Side-chain changes in an antibody Fv designed against a Phycisphaerae Rieske protein

The target was a Rieske (2Fe-2S) protein from Phycisphaerae.

Target sequence (residues named without a prefix): MAWTSLCELNELNEGEGKYVEIGGFKLALFLHQGAVYTMDNYCPHAGGNLAAGWVHEGCAVCPWHAWPFRLDNGELRDSPGCKVTTYKTRVFKMEGKPELVQAELPMY

Starting Fv (heavy chain H: and light chain L:, each numbered sequentially): VH: EVQLQESGPSLVKPSQTLSLTCSVTGDSSKYNLWSWIRKFPGNKLEYMGYIMDDGGTYYHPSLKSRISITRDTSKNQYYLQLNSVTTEDTATYYCARRALQYWGQGTSVTVSS VL: DIVLTQSPATLSVTPGDSVSLSCRASQSIYEFLHWYQQKSHESPRLLIKYASTLLSGIPSRFSGSGSGTDFTLSINSVETEDFGMYFCQQAKGRLATFGGGTKLEIK

In silico complex, binder last:
Amino acid sequence: MAWTSLCELNELNEGEGKYVEIGGFKLALFLHQGAVYTMDNYCPHAGGNLAAGWVHEGCAVCPWHAWPFRLDNGELRDSPGCKVTTYKTRVFKMEGKPELVQAELPMY
Amino acid sequence: EVQLQESGPSLVKPSQTLSLTCSVTGDSSKYNLWSWIRKFPGNKLEYMGYIMDDGGTYYHPSLKSRISITRDTSKNQYYLQLNSVTTEDTATYYCARRALQYWGQGTSVTVSS
Amino acid sequence: DIVLTQSPATLSVTPGDSVSLSCRASQSIYEFLHWYQQKSHESPRLLIKYASTLLSGIPSRFSGSGSGTDFTLSINSVETEDFGMYFCQQAKGRLATFGGGTKLEIK
């Protein structure tokens, strides 16, 4: 597991998703109430693009069939056995530089 | 099998409100998005917006001031209202599931005096 | 807004020809592009999702390629049932947008 820079914080908008592709990972990022969340991009239901979705009631909503996956653990709300993998996420700050969104990703 | 059918007037006068109904059968999914799309003369397609089963909506910015998408869960029907129409709203209107694999047959609407 | 430009506008071919249809995006949309076919008096039919994934029931003579800004729909040995309109659609954004279409017609 290694902290990997995904994007600048200013590229994210509240309640919207952003697609990031890095190191063979295809990720959806969400900004919600000042916190950033990272999960695998493809909805396990029908392969929908979660990054094209939005945040509703603490969930990332897939734009294909409106399946809501909890931002904090990736579980489908109402069906905990169905989930999307999430990654630890942080905002990395260096004085005089843009804030970076980072996630802890498996090596490779 | 999911089936969708649009219904409504084929002719609407300028400045009036266009109202269309999408009737859905064969769908028992807990979560859904239902979309309205239109095809202009000349084959240009425009995504108009959608409604979630909880009532949440999202609209094309150019239509935001004139469009309303609503639903009646007891009838499994989804509605499009487009206010203040002009001849430029003449198009074939489709309802579709957000996954866009299931489209209605389309209904042709002409806006003319 | 993400603009999709399809070319050519019209492609006239003889059954048996192989053809390629182009869709270009105004910004990178990664692999988030869908291809649709619409025959006269029919609803659009999804052929290919995410640039290259062929939908179940679509003939294997259809294929898609590309990523980023340049995408191609290929039809190997066009059949008479293939004539009609072809549209690309971007699926990167919350608001889908469509290309202007390519008409595939008999020569």

All structures and outcomes below came from a structure prediction model, not from measurement, and may not reflect real binding.

The first mutant changed H:Met52 to Phe in CDR-H2 and H:Ala99 to Pro in CDR-H3. In the starting design, the methionine lay against Trp54 and the alanine against Trp64. The pair was a predicted winner for binding the target and replaced the starting design as the incumbent, the best design so far. H:Phe52 kept Trp54 and also reached His56, while H:Pro99 stayed on Trp64. Elsewhere, H:Leu33 gained contact with Trp64 and L:Tyr50 lost its hydrogen bond to that residue. Both new rings suited an aromatic surface, and proline may have stiffened its loop, but the gain could not be assigned to either change.

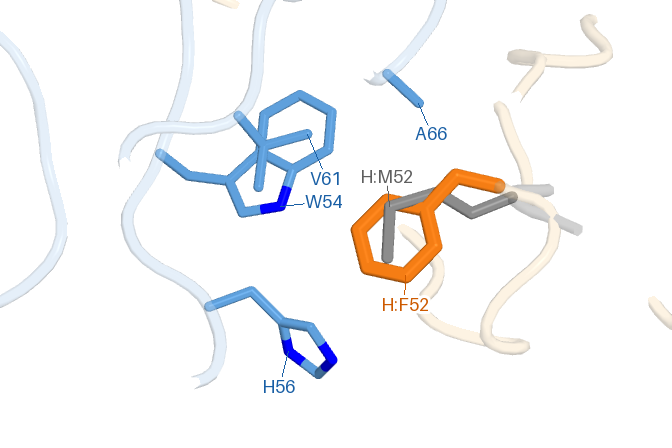
H:Met52 to Phe beside Trp54 and His56, with the old side chain in gray, the new one in orange and target residues in blue. Dashes in these pictures mark polar contacts in a single prediction; the text counts only contacts that most of the models share.

H:Tyr31, in CDR-H1, was changed to Arg. The tyrosine had rested on Ala66, Trp67 and Pro68, in a strand of the target. The binder bearing arginine was predicted to outperform the incumbent, and the change was carried forward. H:Arg31 packed only on Pro68, and the contacts of H:Leu33 with Trp64, H:Phe52 with His56 and the L:Tyr50 ring with Asn49 lapsed. The contacts therefore did not explain the gain. A positive charge near Asp78 may have helped, although the arginine formed no salt bridge.

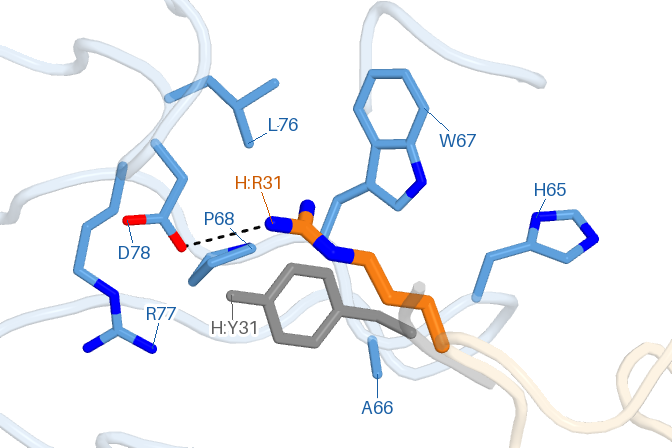
H:Tyr31 to Arg, shown with Ala66, Trp67, Pro68 and Asp78.

In CDR-L2, L:Tyr50 was changed to Val. This tyrosine packed against Tyr42 and Trp64 and hydrogen-bonded to the backbone of Gly47 and Asn49, all in target loops. The valine variant was predicted to be a far weaker binder than the incumbent and was dropped. L:Val50 retained only the Trp64 contact. It was probably too short to bridge the loops, and it had no hydroxyl to offer their backbone.

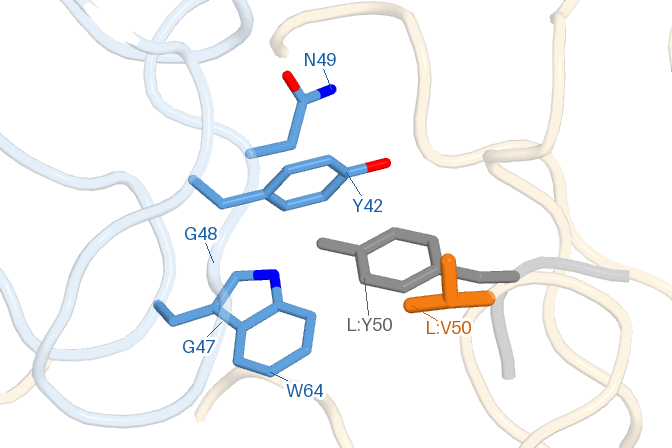
L:Tyr50 to Val, shown with Tyr42, Gly47, Asn49 and Trp64.

The next mutant combined H:Leu33 to Ile, in CDR-H1, with H:Phe52 to Leu. The leucine at H:33 had touched Trp54, Pro63, His65 and Ala66, and the phenylalanine had touched Trp54. This form of the binder was expected to grip the target more tightly and became the incumbent, retaining H:Arg31 and H:Pro99. H:Ile33 exchanged Trp54 for Trp64 and kept its other partners, while H:Leu52 covered Trp54 and Ala66. The branched aliphatic side chains may have shared this largely nonpolar surface more effectively, though their separate effects were not resolved.

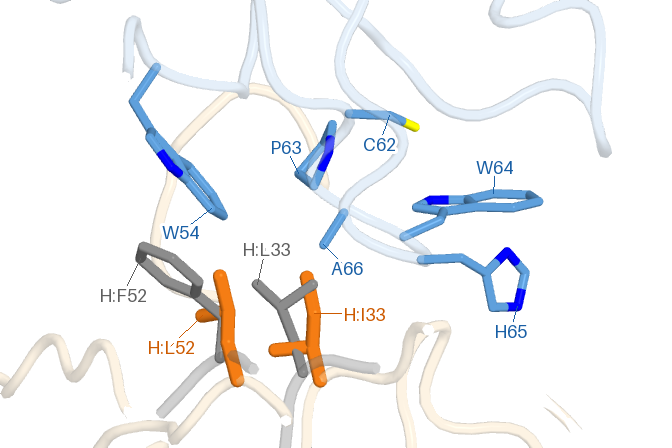
H:Leu33 to Ile and H:Phe52 to Leu, shown with Trp54 and the stretch from Cys62 to Ala66.

H:Tyr50 to His, in CDR-H2, was paired with H:Pro99 to Val. The original residues sat on Trp54 and Trp64, respectively. The calculations indicated that the pair strongly disfavored complex formation, and neither change was kept. Each new residue still met the same tryptophan. However, H:Arg98 no longer packed on Trp64, and L:Tyr50 lost its bond to the Gly47 backbone. Gains elsewhere, including a hydrogen bond from H:Asp54 to His56, evidently did not compensate. Either the smaller, more polar ring at H:50 or a less constrained CDR-H3 could have been responsible.

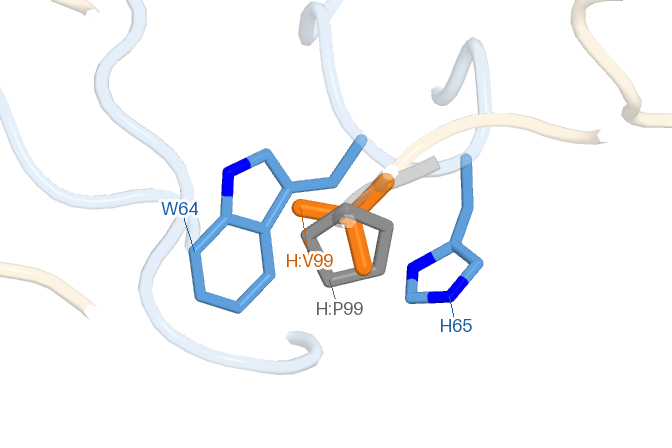
H:Pro99 to Val, shown with Trp64 and His65.

H:Arg31 was returned to Tyr, and L:Ala91 in CDR-L3 was changed to Gln. In the incumbent, the arginine lay on Trp67 and Pro68, and the backbone of the alanine hydrogen-bonded to Asn49. Carrying these changes, the binder was predicted to bind worse than the incumbent. H:Tyr31 kept the packing and added a hydrogen bond to Asp78. L:Gln91 bonded to the Pro63 backbone in place of Asn49, L:Gly93 gained a backbone bond with Ala52, and H:Leu52 left Trp54. The result agreed with the earlier preference for arginine at H:31, but the larger glutamine may also have disturbed the fit.

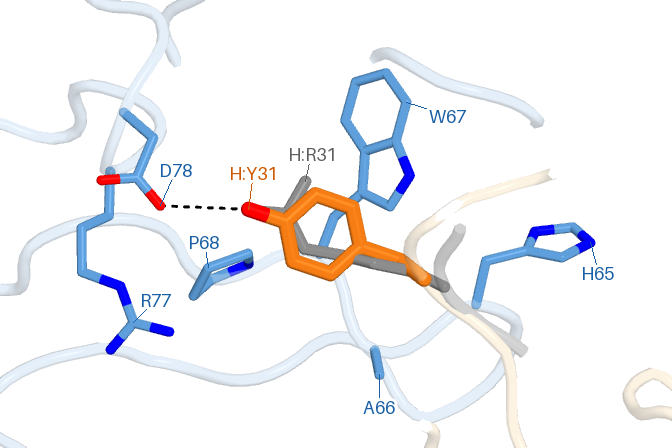
H:Arg31 to Tyr, shown with Trp67, Pro68 and Asp78.

H:Arg98, in CDR-H3, was changed to Ile. The arginine packed on Trp64 and donated a hydrogen bond to the Pro63 backbone. The change was a predicted loser for binding the target, and the incumbent stood. H:Ile98 preserved the packing but not the hydrogen bond. This suggested that the site rewarded a long side chain with a polar tip more than a purely hydrophobic one.

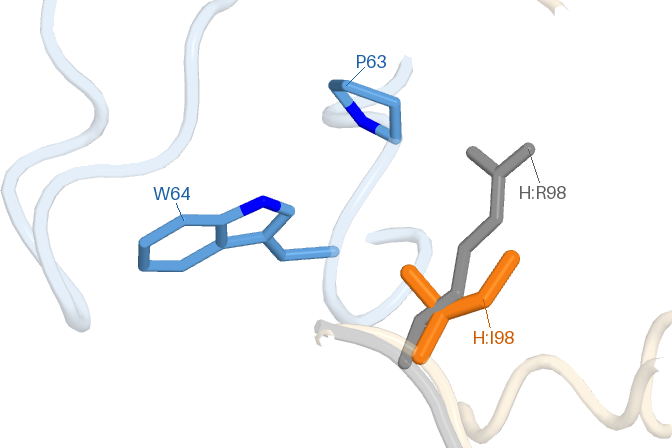
H:Arg98 to Ile, shown with Pro63 and Trp64.

Another mutant joined H:Pro99 to Leu with L:Tyr50 to Phe. The proline had contacted Trp64, while the tyrosine spanned Tyr42 and Trp64 and bonded to the Gly47 and Asn49 backbone. The binder bearing both was predicted to underperform the incumbent by a wide margin. L:Phe50 packed broadly, on Tyr42, Gly47, Gly48, Asn49 and Trp64, but could not form the hydrogen bonds. H:Leu99 remained on Trp64, whereas H:Ile33 moved from Trp64 to Trp54 and H:Arg98 lost its hold on Pro63 and Trp64. The missing hydroxyl and a reshaped CDR-H3 were both plausible causes.

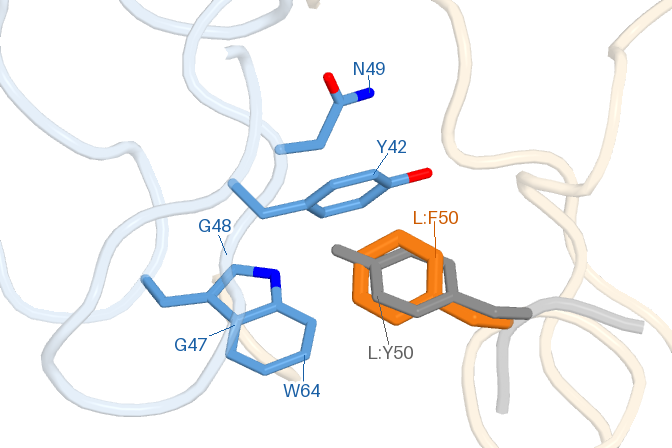
L:Tyr50 to Phe, shown with Tyr42, Gly47, Gly48, Asn49 and Trp64.

H:Arg98 to Leu was combined with L:Ala91 to Ser. The arginine had engaged Pro63 and Trp64, and the alanine had engaged Asn49 through its backbone. This variant was computed to be a much weaker binder than the incumbent. Like isoleucine, H:Leu98 packed on Trp64 without bonding to Pro63, which probably accounted for part of the decline. L:Ser91 kept the bond to Asn49, so the contacts did not show why the loss was larger here.

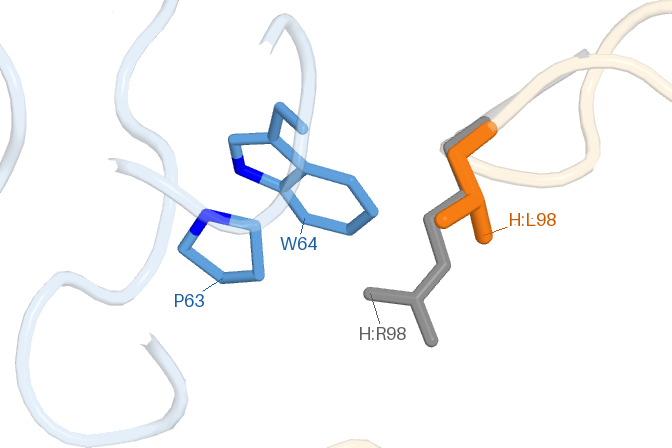
H:Arg98 to Leu, shown with Pro63 and Trp64.

H:Arg31 to Ser was tested together with H:Pro99 to Leu. The arginine had covered Trp67 and Pro68, and the proline had adjoined Trp64. This form was predicted to grip the target far less tightly, and it was discarded. H:Ser31 only grazed His65 and Ala66. H:Leu99 kept Trp64, but H:Ile33 again shifted from Trp64 to Trp54, and H:Tyr50 lost Trp54. Serine was probably too short to reach Pro68, although the recurring shift suggested that leucine at H:99 also altered the interface.

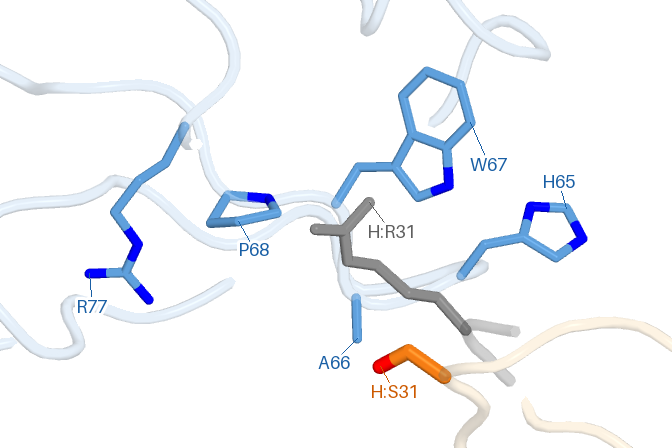
H:Arg31 to Ser, shown with His65, Ala66, Trp67 and Pro68.

On the light chain, L:Tyr30 to Gln in CDR-L1 accompanied L:Tyr50 to Val. L:Tyr30 had packed on Tyr19, and L:Tyr50 had tied Tyr42 and Trp64 to the loop bearing Gly47 and Asn49. The calculations indicated that these changes heavily disfavored complex formation. The model could not place this mutant on the target with confidence, so no new contacts could be assigned. Valine at L:50 had already been unfavorable alone, and removing another aromatic ring may have compounded the problem.

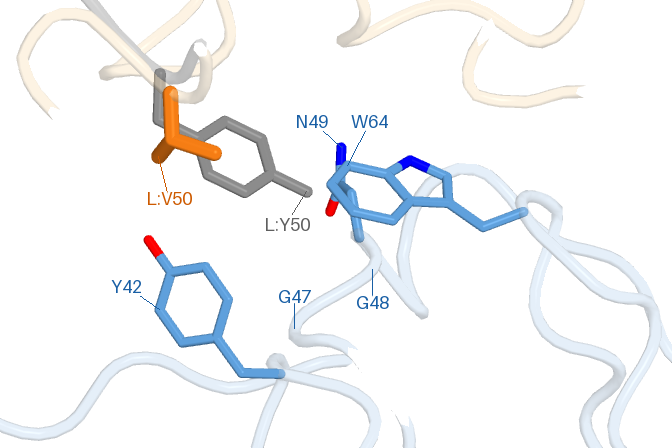
L:Tyr50 to Val, shown with Tyr42, Gly47, Asn49 and Trp64.

L:Phe32 to His, in CDR-L1, was paired with L:Arg94 to Trp, in CDR-L3. The phenylalanine sat among Tyr19, Tyr42 and Asn49, and the arginine lay along Trp54. Carrying both changes, the binder was expected to bind much worse than the incumbent. L:His32 still packed on Tyr19 and Asn49 but met Tyr42 through a hydrogen bond instead. L:Trp94 did not pack on Trp54 and made a backbone bond with Ala52. Greater polarity in an aromatic cluster, or the loss of arginine from Trp54, could each have contributed.

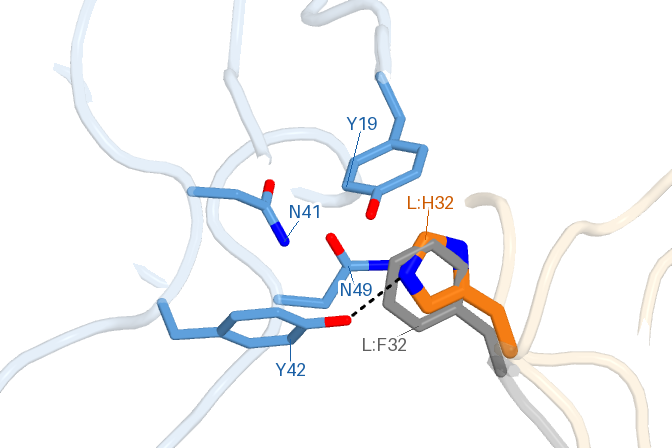
L:Phe32 to His, shown with Tyr19, Tyr42 and Asn49.

L:Arg94, which rested on Trp54, was then changed alone to Glu. The change was a predicted loser for binding the target, by a large margin. L:Glu94 still packed on Trp54, which pointed to charge as the likely cause. An indole face attracts a cation more readily than a carboxylate, and the tryptophan in the preceding mutant had also lacked a positive charge.

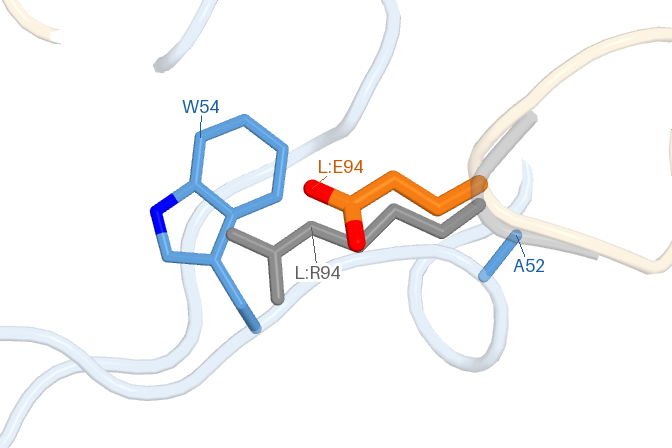
L:Arg94 to Glu, shown with Ala52 and Trp54.

L:Tyr50 to Val was examined singly again, now alongside H:Ile33 and H:Leu52. The tyrosine had the same partners as before: Tyr42, Trp64 and the backbone of Gly47 and Asn49. The binder bearing valine was predicted to underperform the incumbent, though less severely than in the earlier background. L:Val50 made only glancing contact with Tyr42, and neighboring L:Lys49 came to rest on Trp64. The lysine may have offset some of the lost packing, but the backbone hydrogen bonds were not replaced.

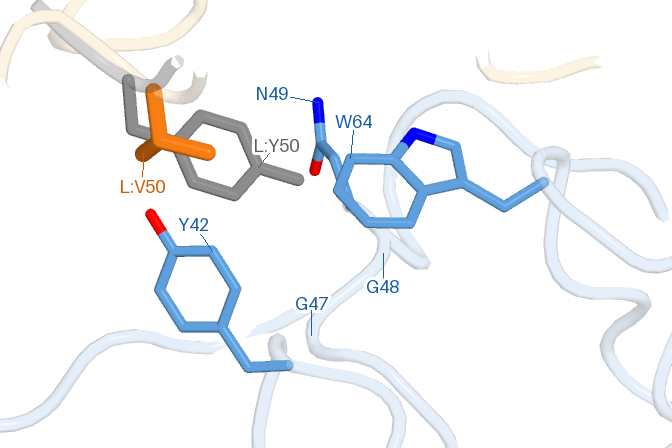
L:Tyr50 to Val, shown with Tyr42, Gly47, Gly48, Asn49 and Trp64.

L:Tyr30, which lay against Tyr19 in a target strand, was changed to Asp. The aspartate variant was predicted to be a weaker binder than the incumbent. L:Asp30 still touched Tyr19. It presumably offered less surface than an aromatic ring, and it also brought a negative charge toward Glu21.

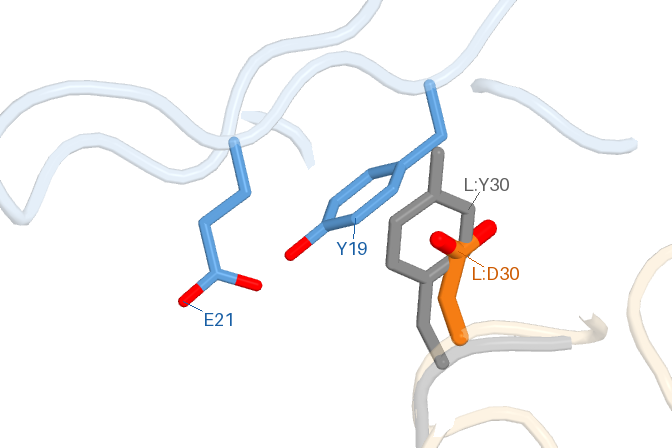
L:Tyr30 to Asp, shown with Tyr19 and Glu21.

H:Pro99 to Ser was combined with L:Glu31 to Pro, in CDR-L1. The proline had packed on Trp64. The glutamate had formed a salt bridge with Lys26 and a hydrogen bond to Tyr42, despite lying close to the like-charged Glu21. This form was computed to grip the target much less tightly. H:Ser99 stayed on Trp64, while L:Pro31 gave up the polar contacts and packed on Tyr19. L:Tyr30 lost Tyr19, H:Tyr50 lost Trp54, and H:Arg98 gained packing on Pro63. Any relief of repulsion from Glu21 was apparently outweighed, although the two changes could not be separated.

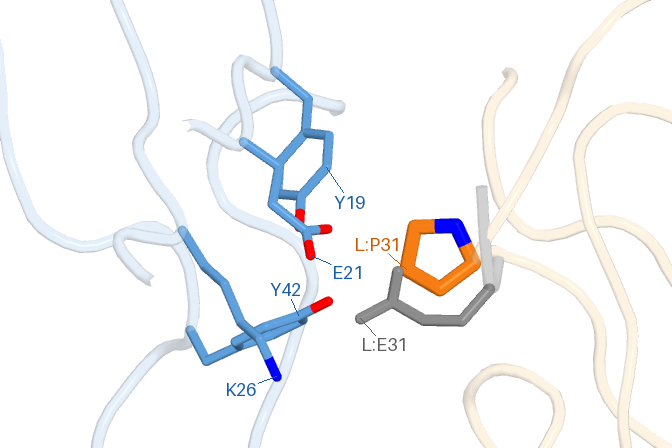
L:Glu31 to Pro, shown with Tyr19, Glu21, Lys26 and Tyr42.

H:Tyr50, which packed on Trp54, was changed to Arg. The calculations indicated that the change strongly disfavored complex formation, and the incumbent was retained. H:Arg50 scarcely reached Trp54, and L:Arg94 left that tryptophan to form a salt bridge with Glu16. The two arginines may have repelled each other, costing Trp54 its contact with both. As with histidine at this position, a more polar side chain appeared to be a poor substitute for tyrosine.

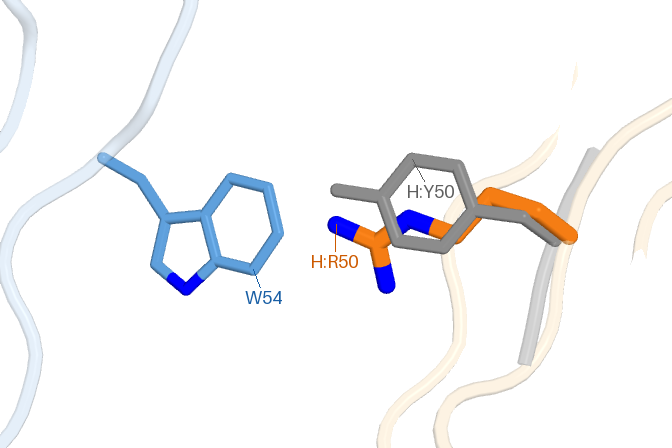
H:Tyr50 to Arg, shown with Trp54.

The best design overall was the fourth mutant. It differed from the start by H:Tyr31 to Arg, H:Leu33 to Ile, H:Met52 to Leu and H:Ala99 to Pro, with the light chain unchanged. It was predicted to bind far better than the starting design, and its interface was modelled with confidence.

Final design: VH: EVQLQESGPSLVKPSQTLSLTCSVTGDSSKRNIWSWIRKFPGNKLEYMGYILDDGGTYYHPSLKSRISITRDTSKNQYYLQLNSVTTEDTATYYCARRPLQYWGQGTSVTVSS VL: DIVLTQSPATLSVTPGDSVSLSCRASQSIYEFLHWYQQKSHESPRLLIKYASTLLSGIPSRFSGSGSGTDFTLSINSVETEDFGMYFCQQAKGRLATFGGGTKLEIK

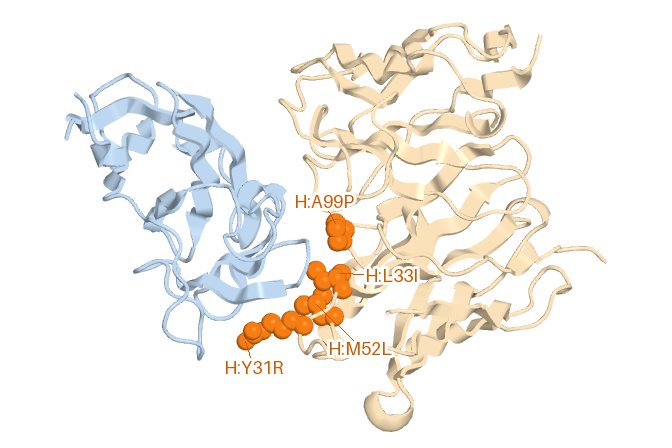
The whole final complex, with the target in pale blue, the binder in pale orange and the side chains that differ from the start as orange spheres.

Overall, the predictions favored a binder that covered Trp54 and Trp64 and hydrogen-bonded to the backbone of the neighboring target loops. Single changes gave the clearest support for Tyr at L:50 to bridge those loops, Tyr at H:50 and Arg at L:94 on Trp54, Arg at H:98 to reach Pro63, Arg at H:31 over Pro68, and Tyr at L:30 on Tyr19. Evidence from paired changes favored aliphatic Ile and Leu at H:33 and H:52, Pro at H:99 against Trp64, Phe at L:32 among the target tyrosines, Glu at L:31 facing Lys26, and a small Ala at L:91. The predictions argued against shortening L:Tyr50, placing an acid at L:30 or L:94, introducing arginine at H:50, and trading H:Arg98 for a purely hydrophobic residue. Every mutant that removed H:Pro99 was also predicted to bind far worse, although each carried a second change.